# A nanobody against a Rufibacter DUF4177 protein, one substitution at a time

The surface covered by this nanobody was a patchwork of loops, strand residues and one side of a helix on a DUF4177 domain-containing protein from Rufibacter. It offered both hydrophobic side chains and polar groups. All structures and outcomes here were computed rather than measured, so read every effect on binding as a prediction.

Target sequence: MKKVLMALLFIFWLSNISFAQDQPAKRTEEYCDAFMWEKTFGKQFYMSVDFGNAQQKRGEKLLDTSGNPLEFISPIDALNYLNRQGWELVHVYVLREDKTDYRHYVMKRKVSVQN

Starting nanobody: QVQLVESGGGLVQAGGSLRLSCAASGRTFSGYYVGWFRQAPGKEREIVGAINYGLGLPYYADSVRGRVTISRDYAQNTVYLQMNSLKPEDTAVYYCAATQNYSGRAFRRPEGYDYWGQGTQVTVSS

Folding the sequences together gives this model.
Amino acid sequence: MKKVLMALLFIFWLSNISFAQDQPAKRTEEYCDAFMWEKTFGKQFYMSVDFGNAQQKRGEKLLDTSGNPLEFISPIDALNYLNRQGWELVHVYVLREDKTDYRHYVMKRKVSVQN
Amino acid sequence: QVQLVESGGGLVQAGGSLRLSCAASGRTFSGYYVGWFRQAPGKEREIVGAINYGLGLPYYADSVRGRVTISRDYAQNTVYLQMNSLKPEDTAVYYCAATQNYSGRAFRRPEGYDYWGQGTQVTVSS
Repeated sequence: MKKVLMALLFIFWLSNISFAQDQPAKRTEEYCDAFMWEKTFGKQFYMSVDFGNAQQKRGEKLLDTSGNPLEFISPIDALNYLNRQGWELVHVYVLREDKTDYRHYVMKRKVSVQN
Repeated sequence: QVQLVESGGGLVQAGGSLRLSCAASGRTFSGYYVGWFRQAPGKEREIVGAINYGLGLPYYADSVRGRVTISRDYAQNTVYLQMNSLKPEDTAVYYCAATQNYSGRAFRRPEGYDYWGQGTQVTVSS
């Protein structure tokens, strides 16, 4: 009687632990990847921001509400724009595409969404 | 995969104010345009305003410019539509919508949006 009861309590305990450990962790941060490049004719820069969604075209310019590309005085100007939107710089890396080095900025922001 | 729930609709007298909320679940609103649309009886659904949630850049339709403000609450994954100086012609069902489609001005049209809330009624009495 005692051994059967203790075994049932242990099984119940394991089941409850499994339920608690199976709960998805709450995500506290989100990331995006930004890069900037100089206009072909001019001194200003374009920016592309990738949120990791499947519908974004790679390298798509950030546009204003009229559909015109936003222009930045410098890559730092673009980073300050992102910071005003709540993004913090995490990491910078270089990616070579078509013989051109592009500097990429991994940005993060706090979020409270289960994912 | 994002689900949208509007709230905050109701009856209000002309000249009054109302704040609508659109809460998203399943995914963060970052990476989406979030739009507010409205549809009055017998009329087509029309844009009120929209915002690139991750990057700012709010847009407002001319019919409401100066009377509405879109704001974001990142901690609650929520977008607000503050409407002031309400008129009887603002009476409509208001919808929240979201899209990851950044092509041109697609965010200005209902056809540019993939996810829709159920709507919340706003009634402005004279």

Numbering runs sequentially along each chain, without an antibody numbering scheme. In the starting model, binder CDR1 lay against target E30, N53, R109 and V111. CDR2 reached target V49, F51, L62, T65 and L70, along with the helix carrying Y81 and Q85. CDR3 touched target N53, Q55, T65 and S66. Each round made one substitution in the running best, initially the starting nanobody, and was judged against it.

## Around target F51 and T65

Round 1 tried Y102F in CDR3, which was predicted to be harmful. Binder Y102 had only grazed target F51, E60 and L63, and phenylalanine kept its ring while removing the hydroxyl. The variant could not be placed on the target with confidence, something those faint contacts did not explain. The starting design remained the running best.

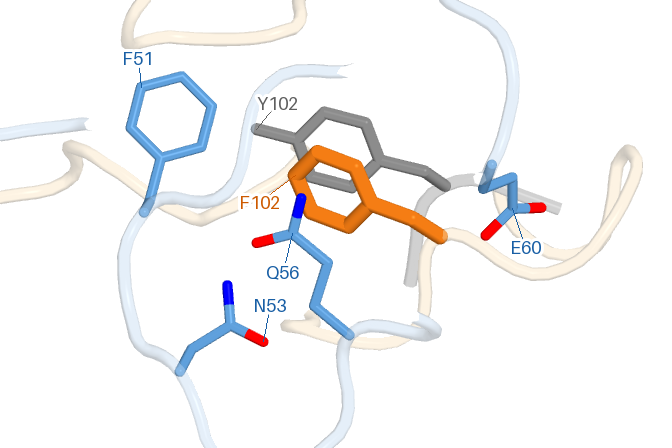
Y102F near target F51, N53, Q56 and E60, with the old side chain in gray, the new one in orange and target residues in blue. These views use one predicted model apiece and draw its polar contacts as dashes; only those that persist from model to model count as bonds in the text.

In round 2, P58I in CDR2 was predicted to be very helpful, and it became the running best. Proline and isoleucine both merely brushed target T65. Elsewhere, binder S30 settled against target W87, while the backbone of binder G56 lost its hydrogen bond to target Q85. The new side chain's own contacts could not account for so large a gain. Proline restricts backbone angles and has no amide hydrogen, so removing it may have let CDR2 sit more comfortably.

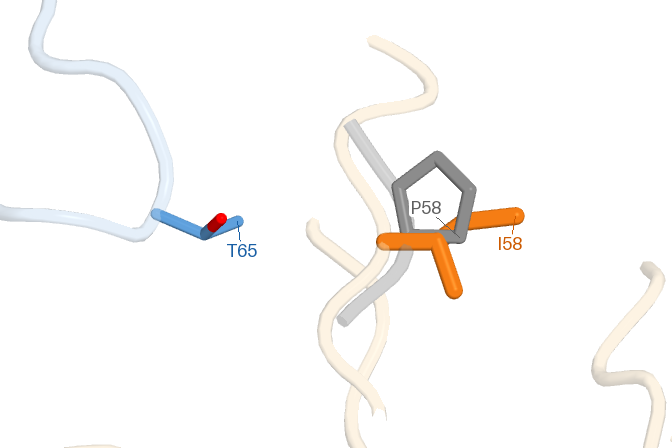
P58I beside target T65.

Round 3 repeated Y102F, now alongside I58, and this time it was predicted to be helpful. Where the tyrosine had skimmed target F51, Q56, E60 and L63, the phenylalanine rested against F51 and Q56. A ring with no hydroxyl to keep hydrated can plausibly move closer to an aromatic neighbor. That could not be the whole story, given round 1: the benefit apparently depended on the residue at position 58. The running best now carried both P58I and Y102F.

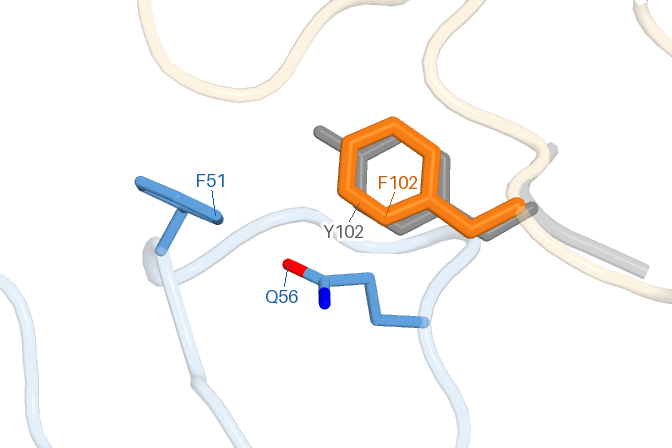
Y102F with target F51 and Q56.

## Beside target R109

Y53G, the CDR2 substitution in round 4, was predicted to be very harmful. Binder Y53 had made only slight contact with target R109, and the glycine formed a backbone hydrogen bond to it. Other hydrogen bonds appeared, from the binder G56 backbone to target Q85 and from binder Q100 to the backbone of target A54. However, binder T28, L55 and L57 lost their packing against target E30, V49 and L70, respectively.

The tyrosine may have braced the binding loops, with the extra hydrogen bonds a poor trade for close nonpolar contact. Y53 was retained.

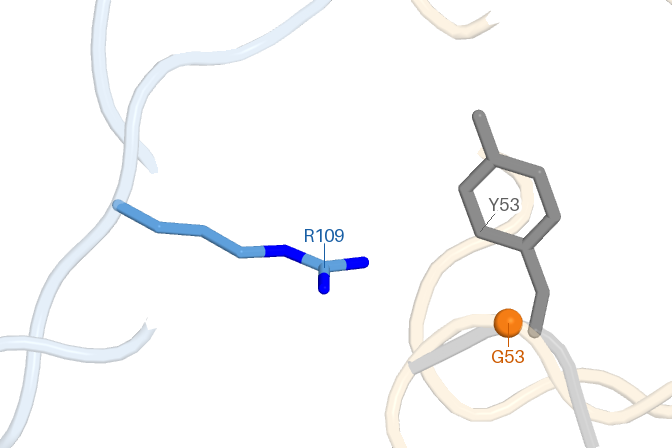
Y53G next to target R109.

## Along the target's T65 loop

Round 5 tested R108A in CDR3, and the prediction was that it would be very harmful. Binder R108 had hydrogen-bonded to the backbone of target T65, whereas the alanine variant had no reliable docked position. Arginine's long side chain is well suited to donating hydrogen bonds to a loop's carbonyl oxygens, and a methyl group can do nothing similar. Losing that tether was a likely cause, and the arginine stayed.

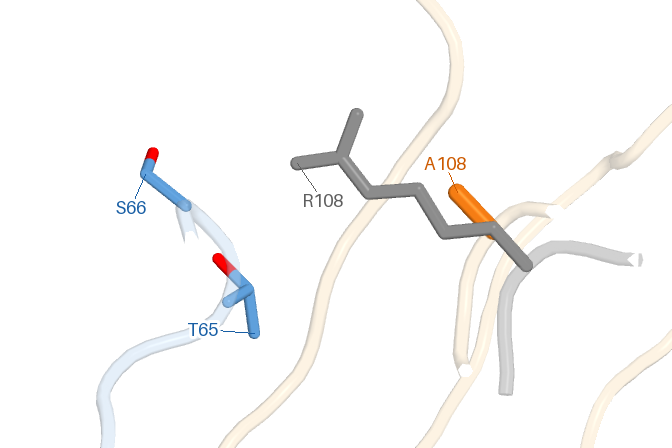
R108A near target T65 and S66.

The round 6 substitution, I58L, was predicted to be harmless, performing about as well as the running best. In place of isoleucine's light touch, the leucine made a hydrogen bond to target T65 through its own backbone. Binder Y33 also came to lie against T65. These additions brought no clear advantage, so I58 was kept.

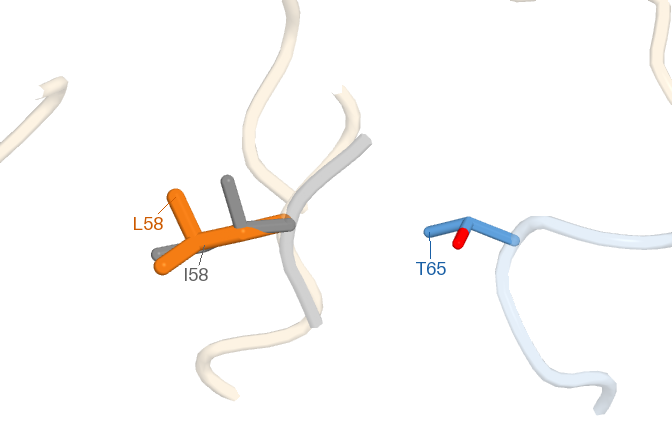
I58L beside target T65.

Round 7 put in I58Y, likewise predicted to be harmless, with essentially no change. The same backbone hydrogen bond to target T65 replaced the glancing contact, and binder Y33 again leaned on T65. Three differently shaped side chains had thus done about equally well, suggesting that the gain in round 2 came mainly from removing proline. The running best still had I58.

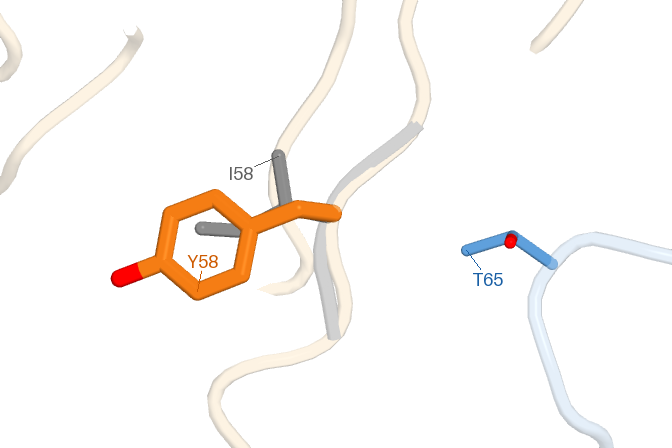
I58Y beside target T65.

## CDR3 against the target loops

For round 8 the substitution was Q100D, predicted to be harmless but no improvement. Binder Q100 had lain against target N53 and Q55 and hydrogen-bonded to N53. Aspartate kept the packing but exchanged that bond for bonds to target Q55 and the backbone of A54. This polar stretch seemed able to partner either an amide or a carboxylate, with the new bonds perhaps only offsetting the lost one and the cost of shielding a charge from water. Q100 remained in place.

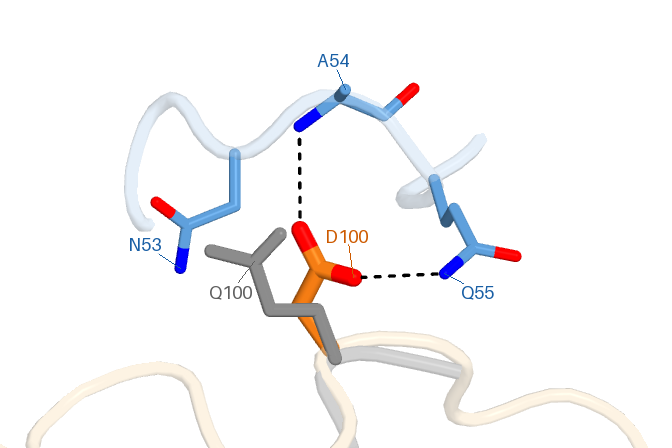
Q100D with target N53, A54 and Q55.

F107L followed in round 9 and was predicted to be very harmful. Binder F107 had pressed against target T65, but leucine found no consistent contact. Binder R105 lost both its packing and its hydrogen bond at target S66, and binder S30 came away from target W87. Although binder L55 gained packing against target Y81, framework R72 ended up near target R109, bringing positive charges together.

Hydrophobic character alone was evidently not enough. The broad, flat ring probably helped hold CDR3 against the target loop, and it was retained.

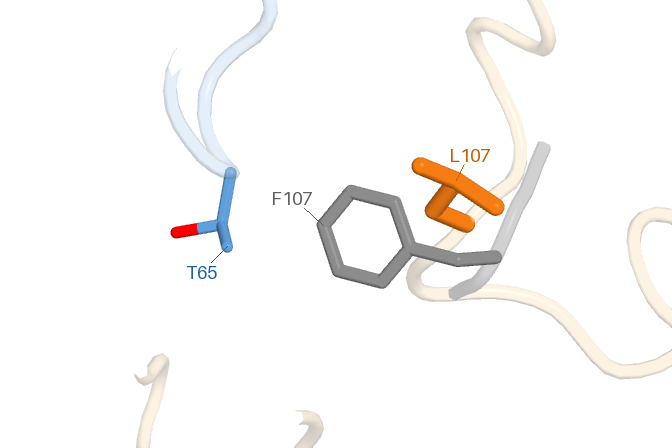
F107L near target T65.

## CDR2 and the surrounding target surface

Round 10 introduced L57D, a change predicted to be very harmful. Binder L57 had nestled against target L70, and with aspartate the model no longer settled on a credible complex. A short, charged side chain is a poor partner for leucine, since it gives up water without finding hydrogen bonds in return. The running best was unchanged.

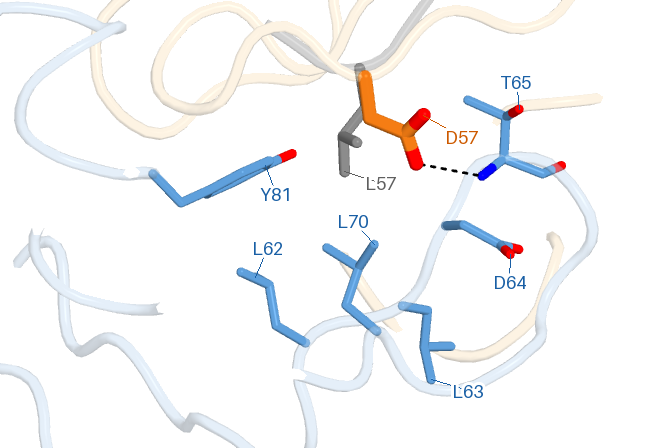
L57D among target L62, L63, D64, T65, L70 and Y81.

In round 11, L57R was also predicted to be very harmful. The leucine contact with target L70 again gave way to an uncertain placement of the whole binder. With both charges faring badly, the simplest inference was that this site needed a compact nonpolar side chain. L57 stayed.

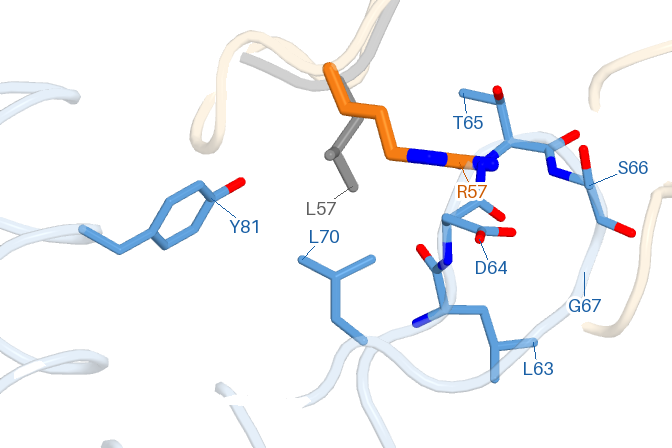
L57R laid onto the earlier design's pose, near target L63, D64, T65, S66, L70 and Y81.

Round 12 made L55R, and its predicted effect was very harmful. Binder L55 had tucked against target V49, F51 and L62, while its backbone hydrogen-bonded to target Y81. No dependable binding geometry emerged with arginine. A long, charged side chain would probably be both crowded and poorly hydrated in that hydrophobic cluster, so the leucine was kept.

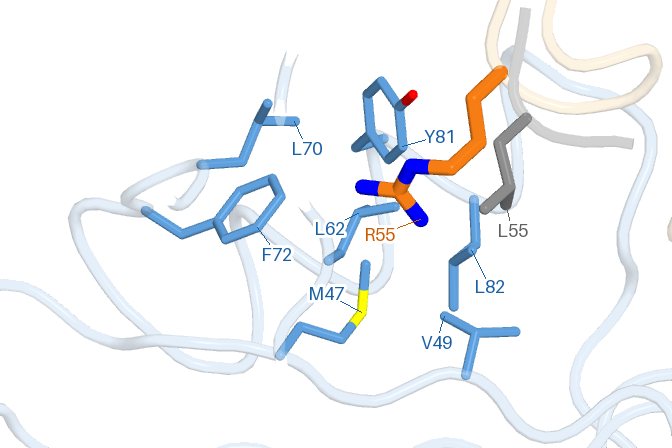
L55R laid onto the earlier design's pose, among target M47, V49, L62, L70, F72, Y81 and L82.

G56A added just a methyl group in round 13, and it was predicted to be very harmful. Binder G56 had only marginal contact with target Q85, yet the alanine variant could not be docked convincingly. Contacts offered little explanation. Glycine can adopt backbone angles that are unfavorable for alanine, and the turn between binder L55 and L57 may have needed them. G56 remained.

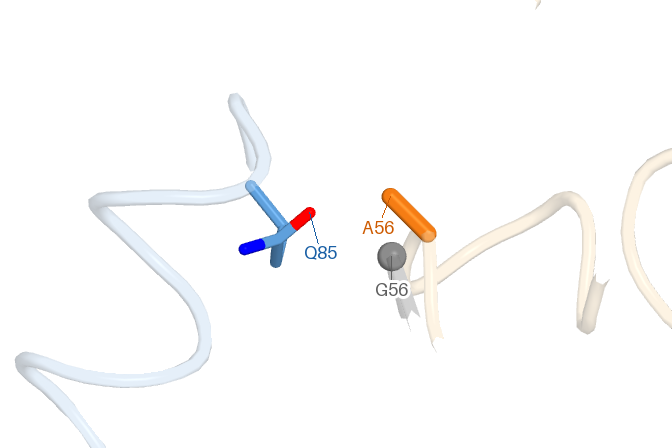
G56A beside target Q85.

## Aromatic and polar contacts in CDR2 and CDR3

Round 14 brought Y59D in CDR2, predicted to be very harmful. Binder Y59 had rested against target T65, and replacing it left the binder's position unresolved. Aspartate removed a broad packing surface and added a charge, either of which could have been responsible. The tyrosine was retained.

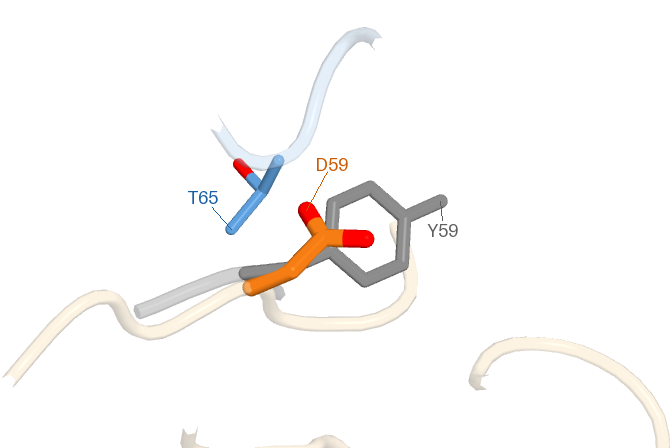
Y59D near target T65.

In round 15, the CDR3 substitution N101P was predicted to be very harmful. Binder N101 had scarcely reached target Q55, but the proline variant yielded no trustworthy complex. So minor a contact was unlikely to explain the result. Proline may instead have distorted the backbone that positioned binder Q100 and F102, and it was not carried forward.

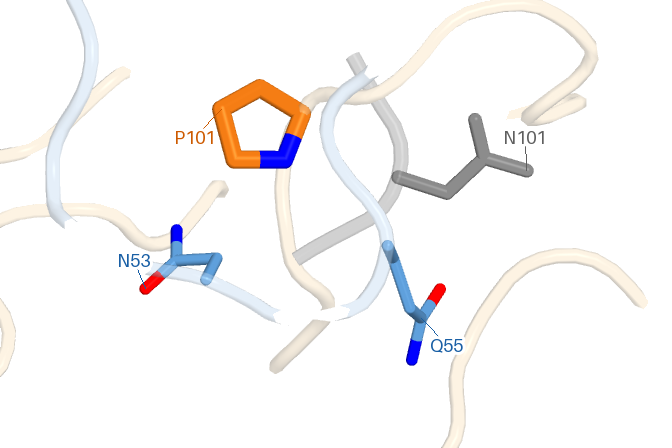
N101P laid onto the earlier design's pose, near target N53 and Q55.

## The resulting design

The best design overall was the one from round 3, carrying P58I and Y102F. It was predicted to bind far better than the starting nanobody, and its interface was modeled with confidence.

Final nanobody: QVQLVESGGGLVQAGGSLRLSCAASGRTFSGYYVGWFRQAPGKEREIVGAINYGLGLIYYADSVRGRVTISRDYAQNTVYLQMNSLKPEDTAVYYCAATQNFSGRAFRRPEGYDYWGQGTQVTVSS

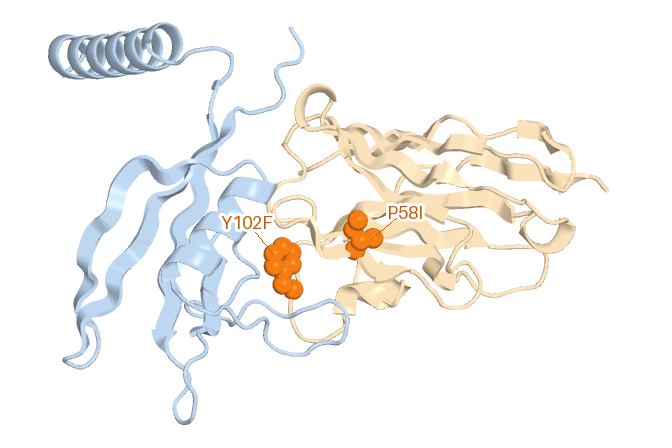
The whole final complex, with the target in pale blue, the binder in pale orange and the side chains that differ from the start as orange spheres.

## What this target wants from a binder

The predictions favored a hydrophobic CDR2 tip, with binder L55 against target V49, F51 and L62, binder L57 against target L70, and glycine between them. Along the target's T65 loop, they favored aromatic rings at binder positions 59 and 107 and an arginine at 108 to reach the backbone. Binder T28, S30 and R105 supplied further hydrogen bonds, though they were never substituted.

Binder position 58 did well with isoleucine, leucine or tyrosine, and position 100 with glutamine or aspartate. Phenylalanine at 102, against target F51 and Q56, was favored only once P58I was present.

The predictions argued against charge at binder positions 55 and 57, proline at 58 or 101, and the smaller replacements tried at 53, 59, 107 and 108. Extra hydrogen bonds did not by themselves signal a better design, and residues with little target contact often mattered greatly, probably by shaping the loops that carried the interface.